User: How does a nanobody grip a site where greasy side chains lie among positively charged ones? The target is a DUF4189 domain-containing protein from Bradyrhizobium sp., possibly just one domain of it.

Target: MKRIFAIAVLALFGSNGAFAKEITVKSWCPMTKASGIGKGATLEVARELAIKKCLANGGLSSCCPKFTRQI

Starting nanobody: EVQLQASGGGLVQAGGSLRLSCAASGSSVDNLIVAWYRQSPGKERELVAKSLREMSIYADSVKGRFTISNDAAKNTVDLQMNSLKPEDTAVYYCNAIEVDDYGDYNEDDSVWGQGTQVTVSS

Here is the predicted structure of the unmutated complex.
């Protein structure tokens, strides 16, 4: 009984901390009004994804990396 | 609170140059998205150029001929127009909106300057 419960608890929290600590970043280009949302286990991963989506939505490379924030 | 005053329009021959100036008060131009628009008779208003600090974008029709620049000392945003063509004839307007450190703004808070006529004779 305790082993199954402990494994289930560890599987929920220990093996995939991203579900408990997912970081969300917004990247925004005020020049074109494009934005992107990135999610990841670390700030760097979330920021990179947010910038990529901002660029894909019509943001500028001079713009999207400069206006990022964790949300 | 932010106010804009555009100047520098006039009559010029094709191939000539003009410099428009958009003077801002109530905020530093480094905190403003400033855009130049133009409207020709019978046409919709169109974006010509836009700036935020060192960032700029241009309409395809003016790339390589027009340059937008900020002058923090004079608190102006200038549009240098070179190699002018008759199709550049229009009323030119500057528009500004204040942005925060995150680049966020409310479009309802934008401000327009008075129009300045540019006429390019052939």
């Amino acid at each position: 009984m305790k082993r199954i419960f402990a494994i289930a608890v560890l599987a929920l929290f220990g093996s995939n901390g991203a579900f408990a600590k997912e970081i969300t970043v917004k990247s925004w280009c005020p020049m074109t009004k494009a934005s992107g949302i990135g999610k990841g286990a670390t700030l760097e991963v979330a920021r990179e994804l947010a910038i990529k989506k901002c660029l894909a939505n019509g943001g500028l490379s001079s713009c999207c990396p400069k206006f990022t924030r964790q949300i | 609170e932010v106010q804009l005053q555009a100047s520098g329009g006039g009559l010029v021959q094709a191939g000539g140059s003009l410099r428009l100036s958009c003077a801002a008060s109530g905020s530093s131009v480094d905190n403003l998205i400033v855009a130049w628009y133009r409207q020709s008779p019978g046409k919709e208003r169109e974006l010509v150029a836009k700036s935020l600090r060192e960032m700029s974008i241009y309409a395809d029709s003016v790339k390589g001929r027009f340059t937008i620049s900020n002058d923090a000392a004079k608190n102006t945003v200038d549009l240098q127009m070179n190699s002018l063509k008759p199709e550049d004839t229009a009323v030119y307007y500057c528009n500004a909106i204040e942005v925060d450190d995150y680049g966020d703004y409310n479009e309802d808070d934008s401000v327009w300057g008075q129009g300045t006529q540019v006429t390019v004779s052939s």

Model: It has to cover nonpolar surface while leaving the charges either paired or in water. Every structure and change in binding here is a prediction, not a measurement. Numbering runs sequentially along each chain rather than by an antibody scheme, and edits always refer to the binder.

In the starting binder, CDR1's Ile33 rests on target Pro30. In CDR2, Lys50 and Ile57 meet target Met31, with the lysine also hydrogen-bonding to its backbone. Binder Leu52 and Met55 share target Phe67, and the methionine extends to target Ser62 and Cys63.

In CDR3, Tyr102 and Asp104 engage target Arg69, Gly103 bonds to target Trp28, Tyr105 covers target Trp28 and Pro30, and Glu107 pairs with target Lys33.

User: What does I57F/D104Y do?

Model: It is predicted to weaken binding relative to the start. The binder gives up the carboxylate that pairs with target Arg69 and puts a bulkier ring near target Met31. Either could hurt, but no reliable pose emerges to show how. The start remains the running best.

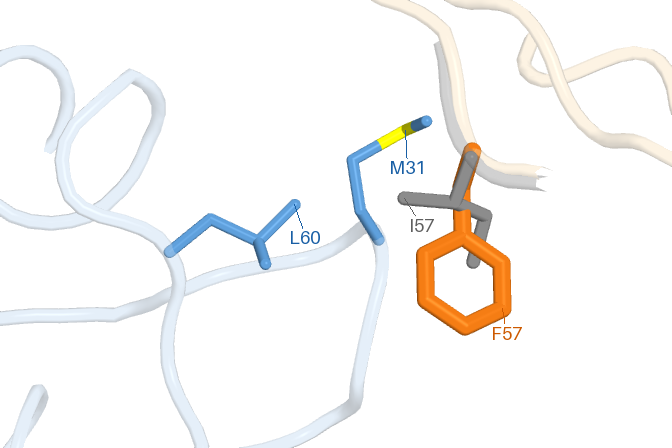
I57F overlaid on the earlier pose near target Met31 and Leu60, with the old side chain gray, the new one orange and target residues blue. Only one of the repeated predictions is pictured each time, with dashes for its possible hydrogen bonds; some don't hold up in repeat predictions, and the text doesn't count them.

User: What about I33M/Y102L?

Model: Predicted binding is improved, and both edits carry forward. Binder Met33 keeps the contact with target Pro30 and adds target Met31, plausibly because it is longer and more flexible than isoleucine. Binder Leu102 lies against target Arg69, as the tyrosine does. Elsewhere, binder Leu52 gains target Pro30 and binder Met55 gains target Lys66. Broader packing may explain the gain, though neither edit can claim it alone.

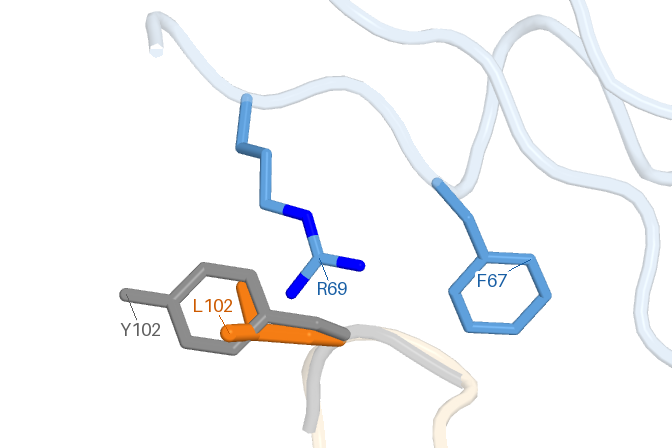
Y102L beside target Phe67 and Arg69.

User: How does R53V/D104T compare with that?

Model: It is predicted to diminish binding, so it is dropped. Binder Arg53 only grazes target Phe67, and valine there finds no lasting contact. Binder Thr104 brushes target Trp28 but cannot replace the aspartate's salt bridge to target Arg69. That missing charge pair is the likelier cause.

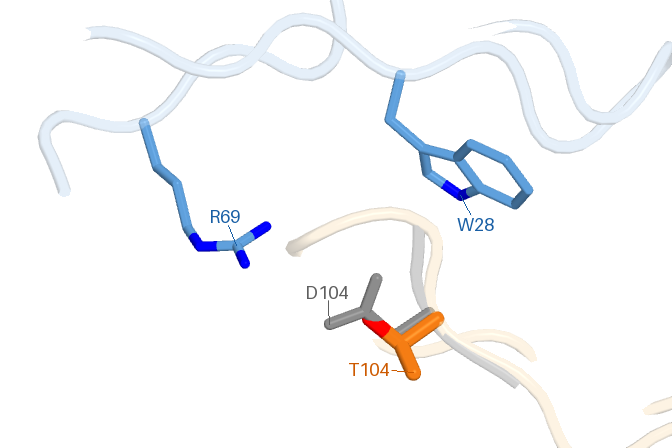
D104T with target Trp28 and Arg69.

User: And L52N/I57V?

Model: Predicted binding is greatly reduced. In the running best, Leu52 spans target Pro30 and Phe67, while Ile57 touches target Met31 and Leu60. Asparagine brings a polar amide to a nonpolar patch, and valine shortens the reach. Both could erode packing, although this design has no dependable pose.

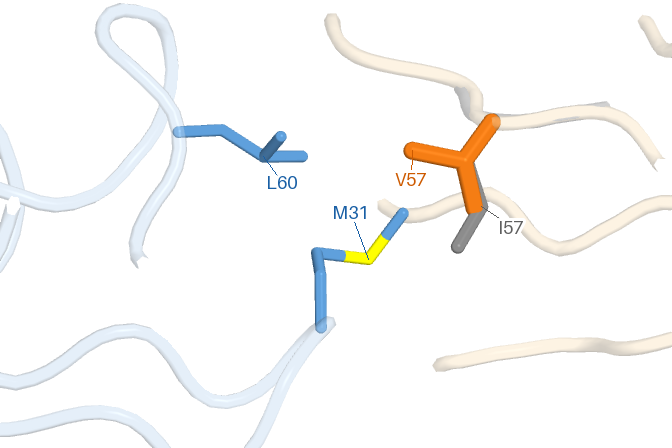
I57V placed on the earlier pose, near target Met31 and Leu60.

User: What happens with K50V/R53F/L102V/Y105D?

Model: This design is predicted to weaken binding sharply, and its placement is uncertain. Valine cannot reproduce binder Lys50's side-chain hydrogen bond to the backbone of target Met31. Aspartate removes binder Tyr105's ring from target Pro30, and may cost a backbone hydrogen bond there too. The other edits alter contacts with target Phe67 and Arg69, so the blame cannot be divided.

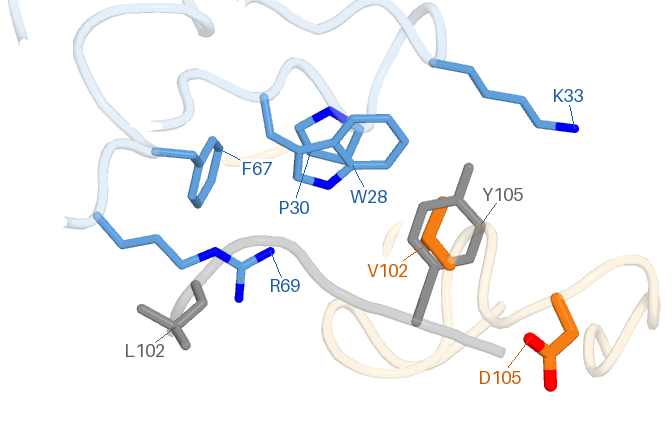
L102V/Y105D on the earlier pose, with target Trp28, Pro30, Lys33, Phe67 and Arg69.

User: What comes of K50V/G103W/Y105F/E107Q?

Model: It is predicted to be very harmful. All four original residues make polar links: binder Lys50 and Tyr105 to the target backbone, binder Gly103 through its own backbone to target Trp28, and binder Glu107 to target Lys33. The edits remove two charges and a hydroxyl, and add a large ring where there is no side chain. Without a trustworthy pose, which change matters most stays open.

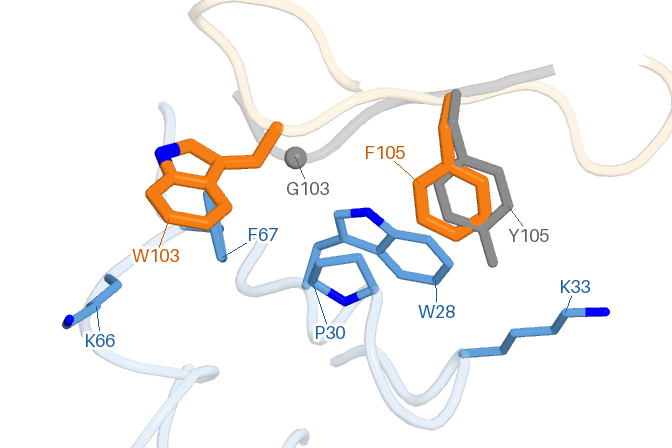
G103W/Y105F overlaid on the earlier pose, among target Trp28, Pro30, Lys33, Lys66 and Phe67.

User: How about S51Q/D100Y/L102I/G103K?

Model: Predicted binding is strongly reduced, with no settled pose. Binder Ser51 and Asp100 only skim target Met31 and Phe67 respectively, and isoleucine keeps position 102 nonpolar beside target Arg69. Suspicion therefore falls on losing binder Gly103. Glycine allows backbone shapes that other residues resist, and its bond to target Trp28 may need one, though this design does not isolate it.

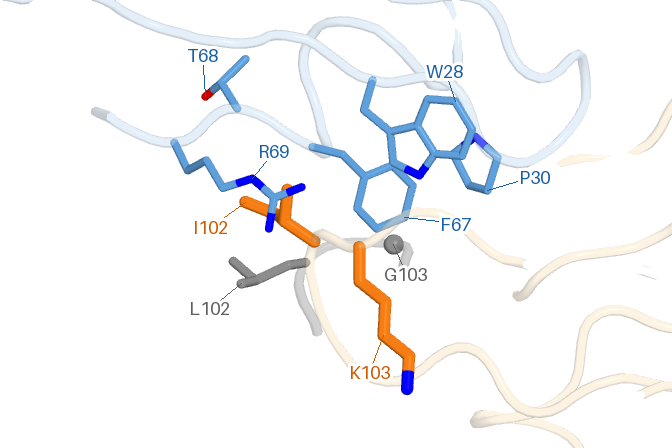
L102I/G103K set on the earlier pose, with target Trp28, Pro30, Phe67, Thr68 and Arg69.

User: What is the effect of S56R/I57L?

Model: The pair is predicted to boost binding and joins the running best. Binder Arg56 lightly touches target Met31 and Leu60, where serine reaches only the former. Binder Leu57 keeps target Leu60 but gives up target Met31, which binder Met55 now contacts. The loop may fit this nonpolar patch better, but such modest shifts do not clearly explain the gain.

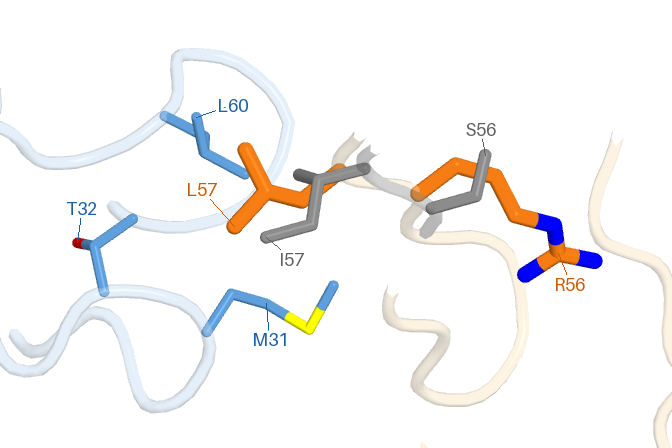
S56R/I57L near target Met31, Thr32 and Leu60.

User: Where does L57H/G103F lead?

Model: It is predicted to diminish binding severely. Histidine offers target Leu60 a more polar partner than leucine, and phenylalanine replaces the binder glycine that bonds to target Trp28. No pose is reliable, but the result fits the idea that position 103 has little tolerance for bulk.

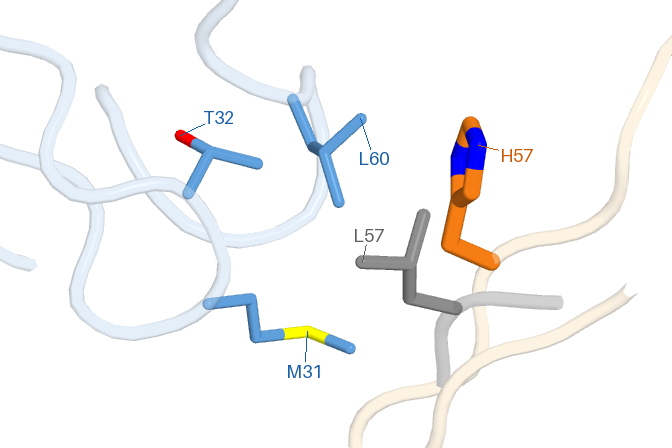
L57H on the earlier pose, beside target Met31, Thr32 and Leu60.

User: And M55T/L57D?

Model: Predicted binding is reduced. Binder Met55 stretches across target Met31, Ser62, Cys63, Lys66 and Phe67. Threonine retains only the first two, adding a hydrogen bond to the serine's backbone. Binder Asp57 still meets target Leu60, but sets a charge against hydrocarbon. Binder Leu52 gains target Met31 and binder Glu54 forms a salt bridge with target Lys66, yet these additions apparently fail to compensate.

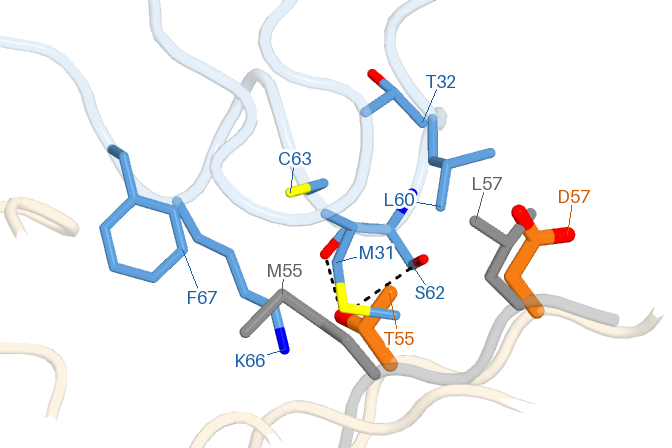
M55T/L57D with target Met31, Leu60, Ser62, Cys63, Lys66 and Phe67.

User: What does L102D/Y105F change?

Model: Predicted binding is essentially unchanged, and the edits are not kept. Binder Asp102 trades leucine's packing against target Arg69 for faint contacts with target Trp28, Phe67 and Arg69, forming no salt bridge. Binder Phe105 keeps target Pro30 and adds target Trp28 and Lys33. The ring may matter more than the hydroxyl, although a gain at one position could mask a loss at the other.

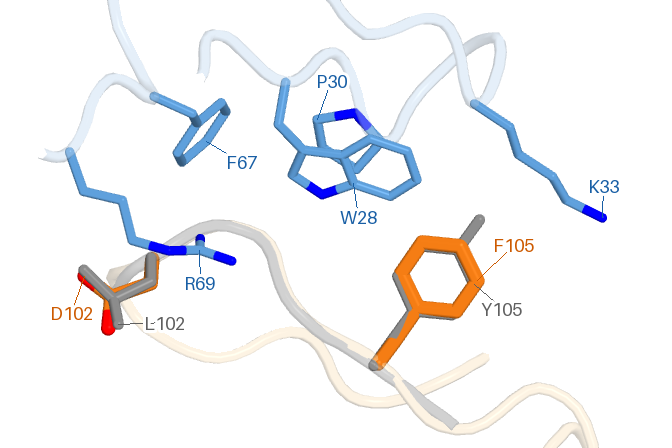
L102D/Y105F among target Trp28, Pro30, Lys33, Phe67 and Arg69.

User: How does E54D/M55I/I97V/D101E fare?

Model: It is predicted to strengthen binding and becomes the running best. Binder Asp54 forms a salt bridge with target Lys66, whereas the glutamate it replaces has no steady partner. Binder Ile55 covers the same target residues as methionine, with a less flexible side chain. Binder position 97 stays off the interface, and 101 still just grazes target Phe67. The charge pair is a plausible contributor, but the four edits share the credit.

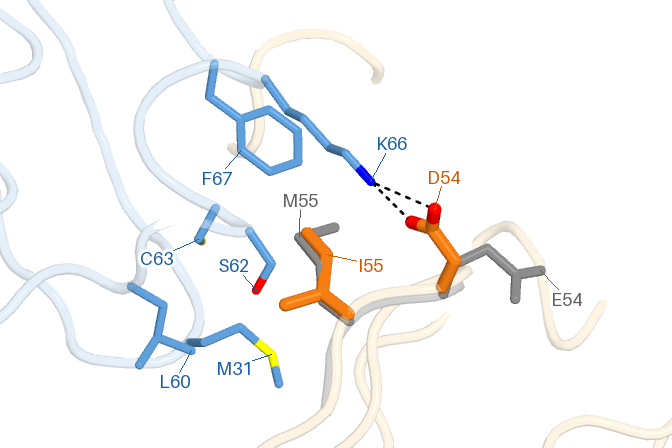
E54D/M55I beside target Met31, Leu60, Ser62, Cys63, Lys66 and Phe67.

User: What about K50W/D104Y?

Model: These edits are predicted to be highly harmful. They remove the binder lysine that bonds to the backbone of target Met31 and the aspartate that pairs with target Arg69. Large aromatics probably suit neither role, though no credible pose shows where they would sit.

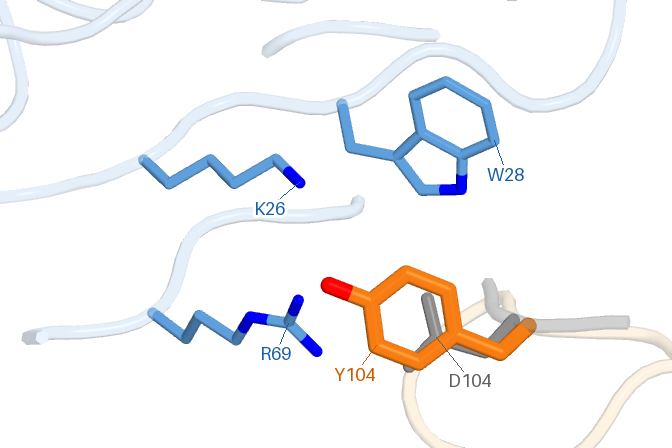
D104Y overlaid on the earlier pose, with target Lys26, Trp28 and Arg69.

User: And M33T/E101I/D104S/Y105D?

Model: This design is predicted to weaken binding greatly and cannot be placed with confidence. Binder Met33 and Tyr105 both cover target Pro30, and both become smaller and more polar. Serine at binder position 104 also forfeits the salt bridge to target Arg69. These losses seem more important than binder Glu101's glancing contact with target Phe67.

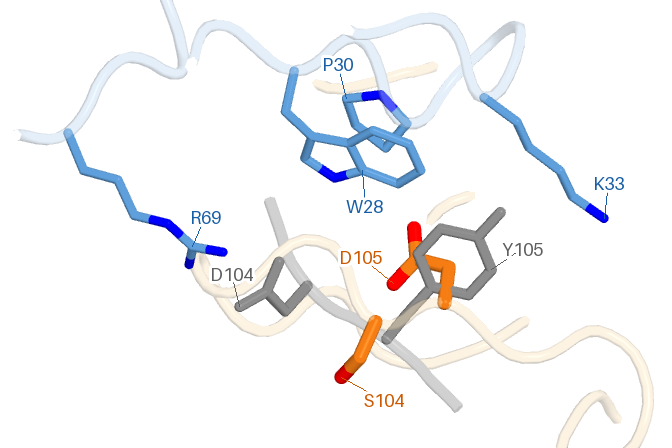
D104S/Y105D on the earlier pose, near target Trp28, Pro30, Lys33 and Arg69.

User: What follows from L52S/R53L/I55V/R56Q?

Model: Predicted binding is sharply reduced. Binder Arg53 and Arg56 touch the target only lightly, but binder Leu52 and Ile55 supply much of the packing around target Phe67. Shrinking both probably leaves that surface poorly covered, although the new contacts are too uncertain to confirm it.

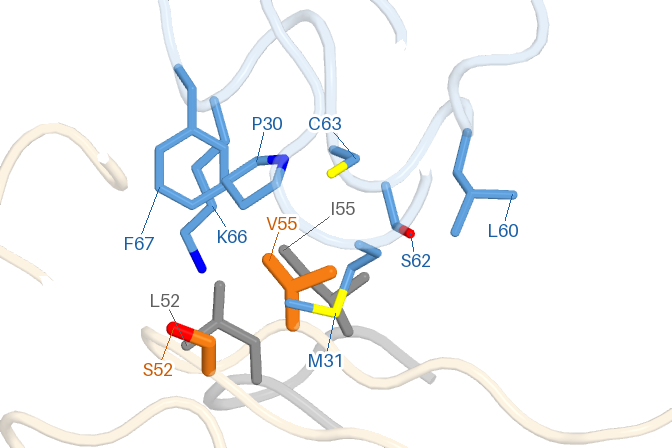
L52S/I55V with target Pro30, Met31, Ser62, Cys63, Lys66 and Phe67.

User: How does I55T/E101V turn out?

Model: It is predicted to diminish binding. Binder Val101 skims target Phe67 much as glutamate does. Binder Thr55 keeps target Met31 and Ser62, again bonding to the serine's backbone, but loses target Cys63, Lys66 and Phe67. Both designs with this threonine suggest that the hydrogen bond is a poor trade for broad nonpolar contact.

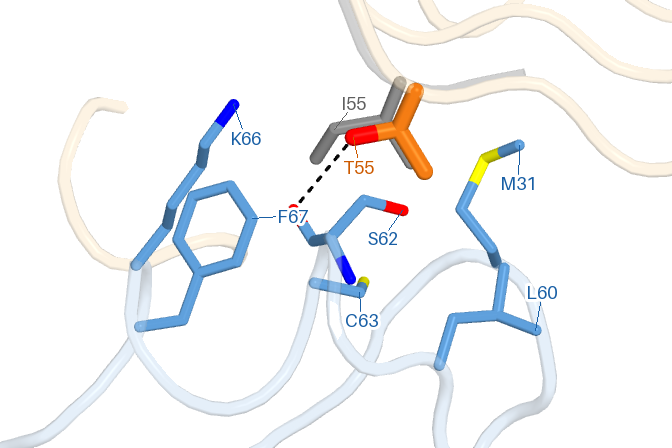
I55T among target Met31, Leu60, Ser62, Cys63, Lys66 and Phe67.

User: What does D54L/Y105E do?

Model: It is predicted to be very harmful, with no dependable pose. Leucine cannot keep binder Asp54's salt bridge to target Lys66, and glutamate replaces the ring on target Pro30 with a charge. Every design with an acid at binder position 105 fares badly, though always alongside other edits.

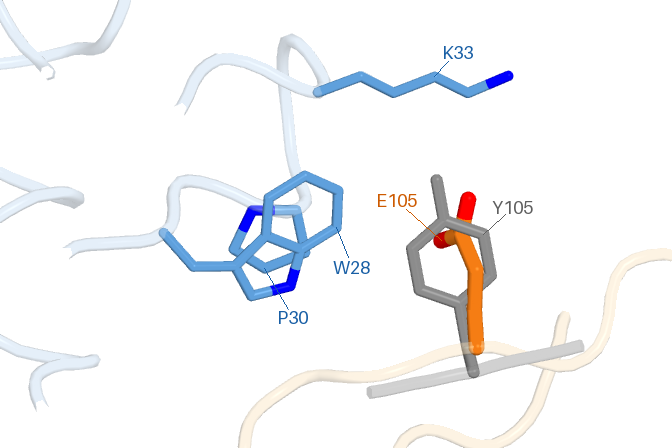
Y105E placed on the earlier pose, beside target Trp28, Pro30 and Lys33.

User: Which design is best overall, and what does this target want?

Model: The best carries I33M/E54D/M55I/S56R/I57L/I97V/D101E/Y102L. Its predicted binding is greatly improved over the start, and its interface is modelled with confidence.

Final nanobody: EVQLQASGGGLVQAGGSLRLSCAASGSSVDNLMVAWYRQSPGKERELVAKSLRDIRLYADSVKGRFTISNDAAKNTVDLQMNSLKPEDTAVYYCNAVEVDELGDYNEDDSVWGQGTQVTVSS

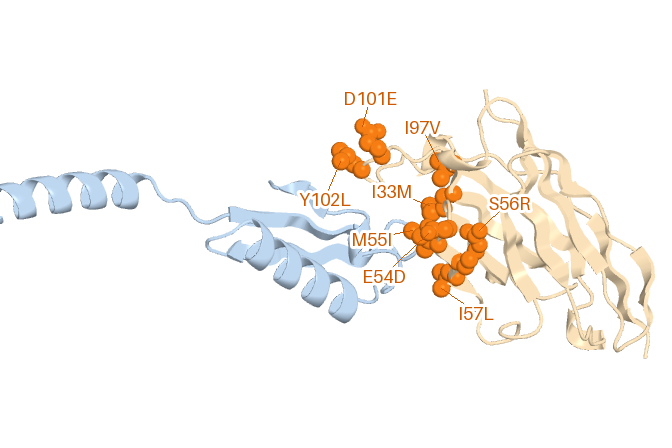
The whole final complex, with the target pale blue, the binder pale orange and side chains that differ from the start as orange spheres.

The predictions favor substantial nonpolar side chains at binder positions 33, 52, 55 and 57, covering target Pro30, Met31, Leu60 and Phe67, plus an aromatic ring at binder position 105 over target Pro30. Around that patch, they favor acids facing the positive charges: binder Asp54, Asp104 and Glu107 pair with target Lys66, Arg69 and Lys33 respectively. They also favor keeping binder Lys50 and Gly103 for their hydrogen bonds to target Met31 and Trp28.

They disfavor making the packing residues smaller or more polar, removing the acid at binder position 104, adding bulk at 103 or putting an acid at 105. Because every design combines edits, these preferences are inferences, firmest where several designs agree.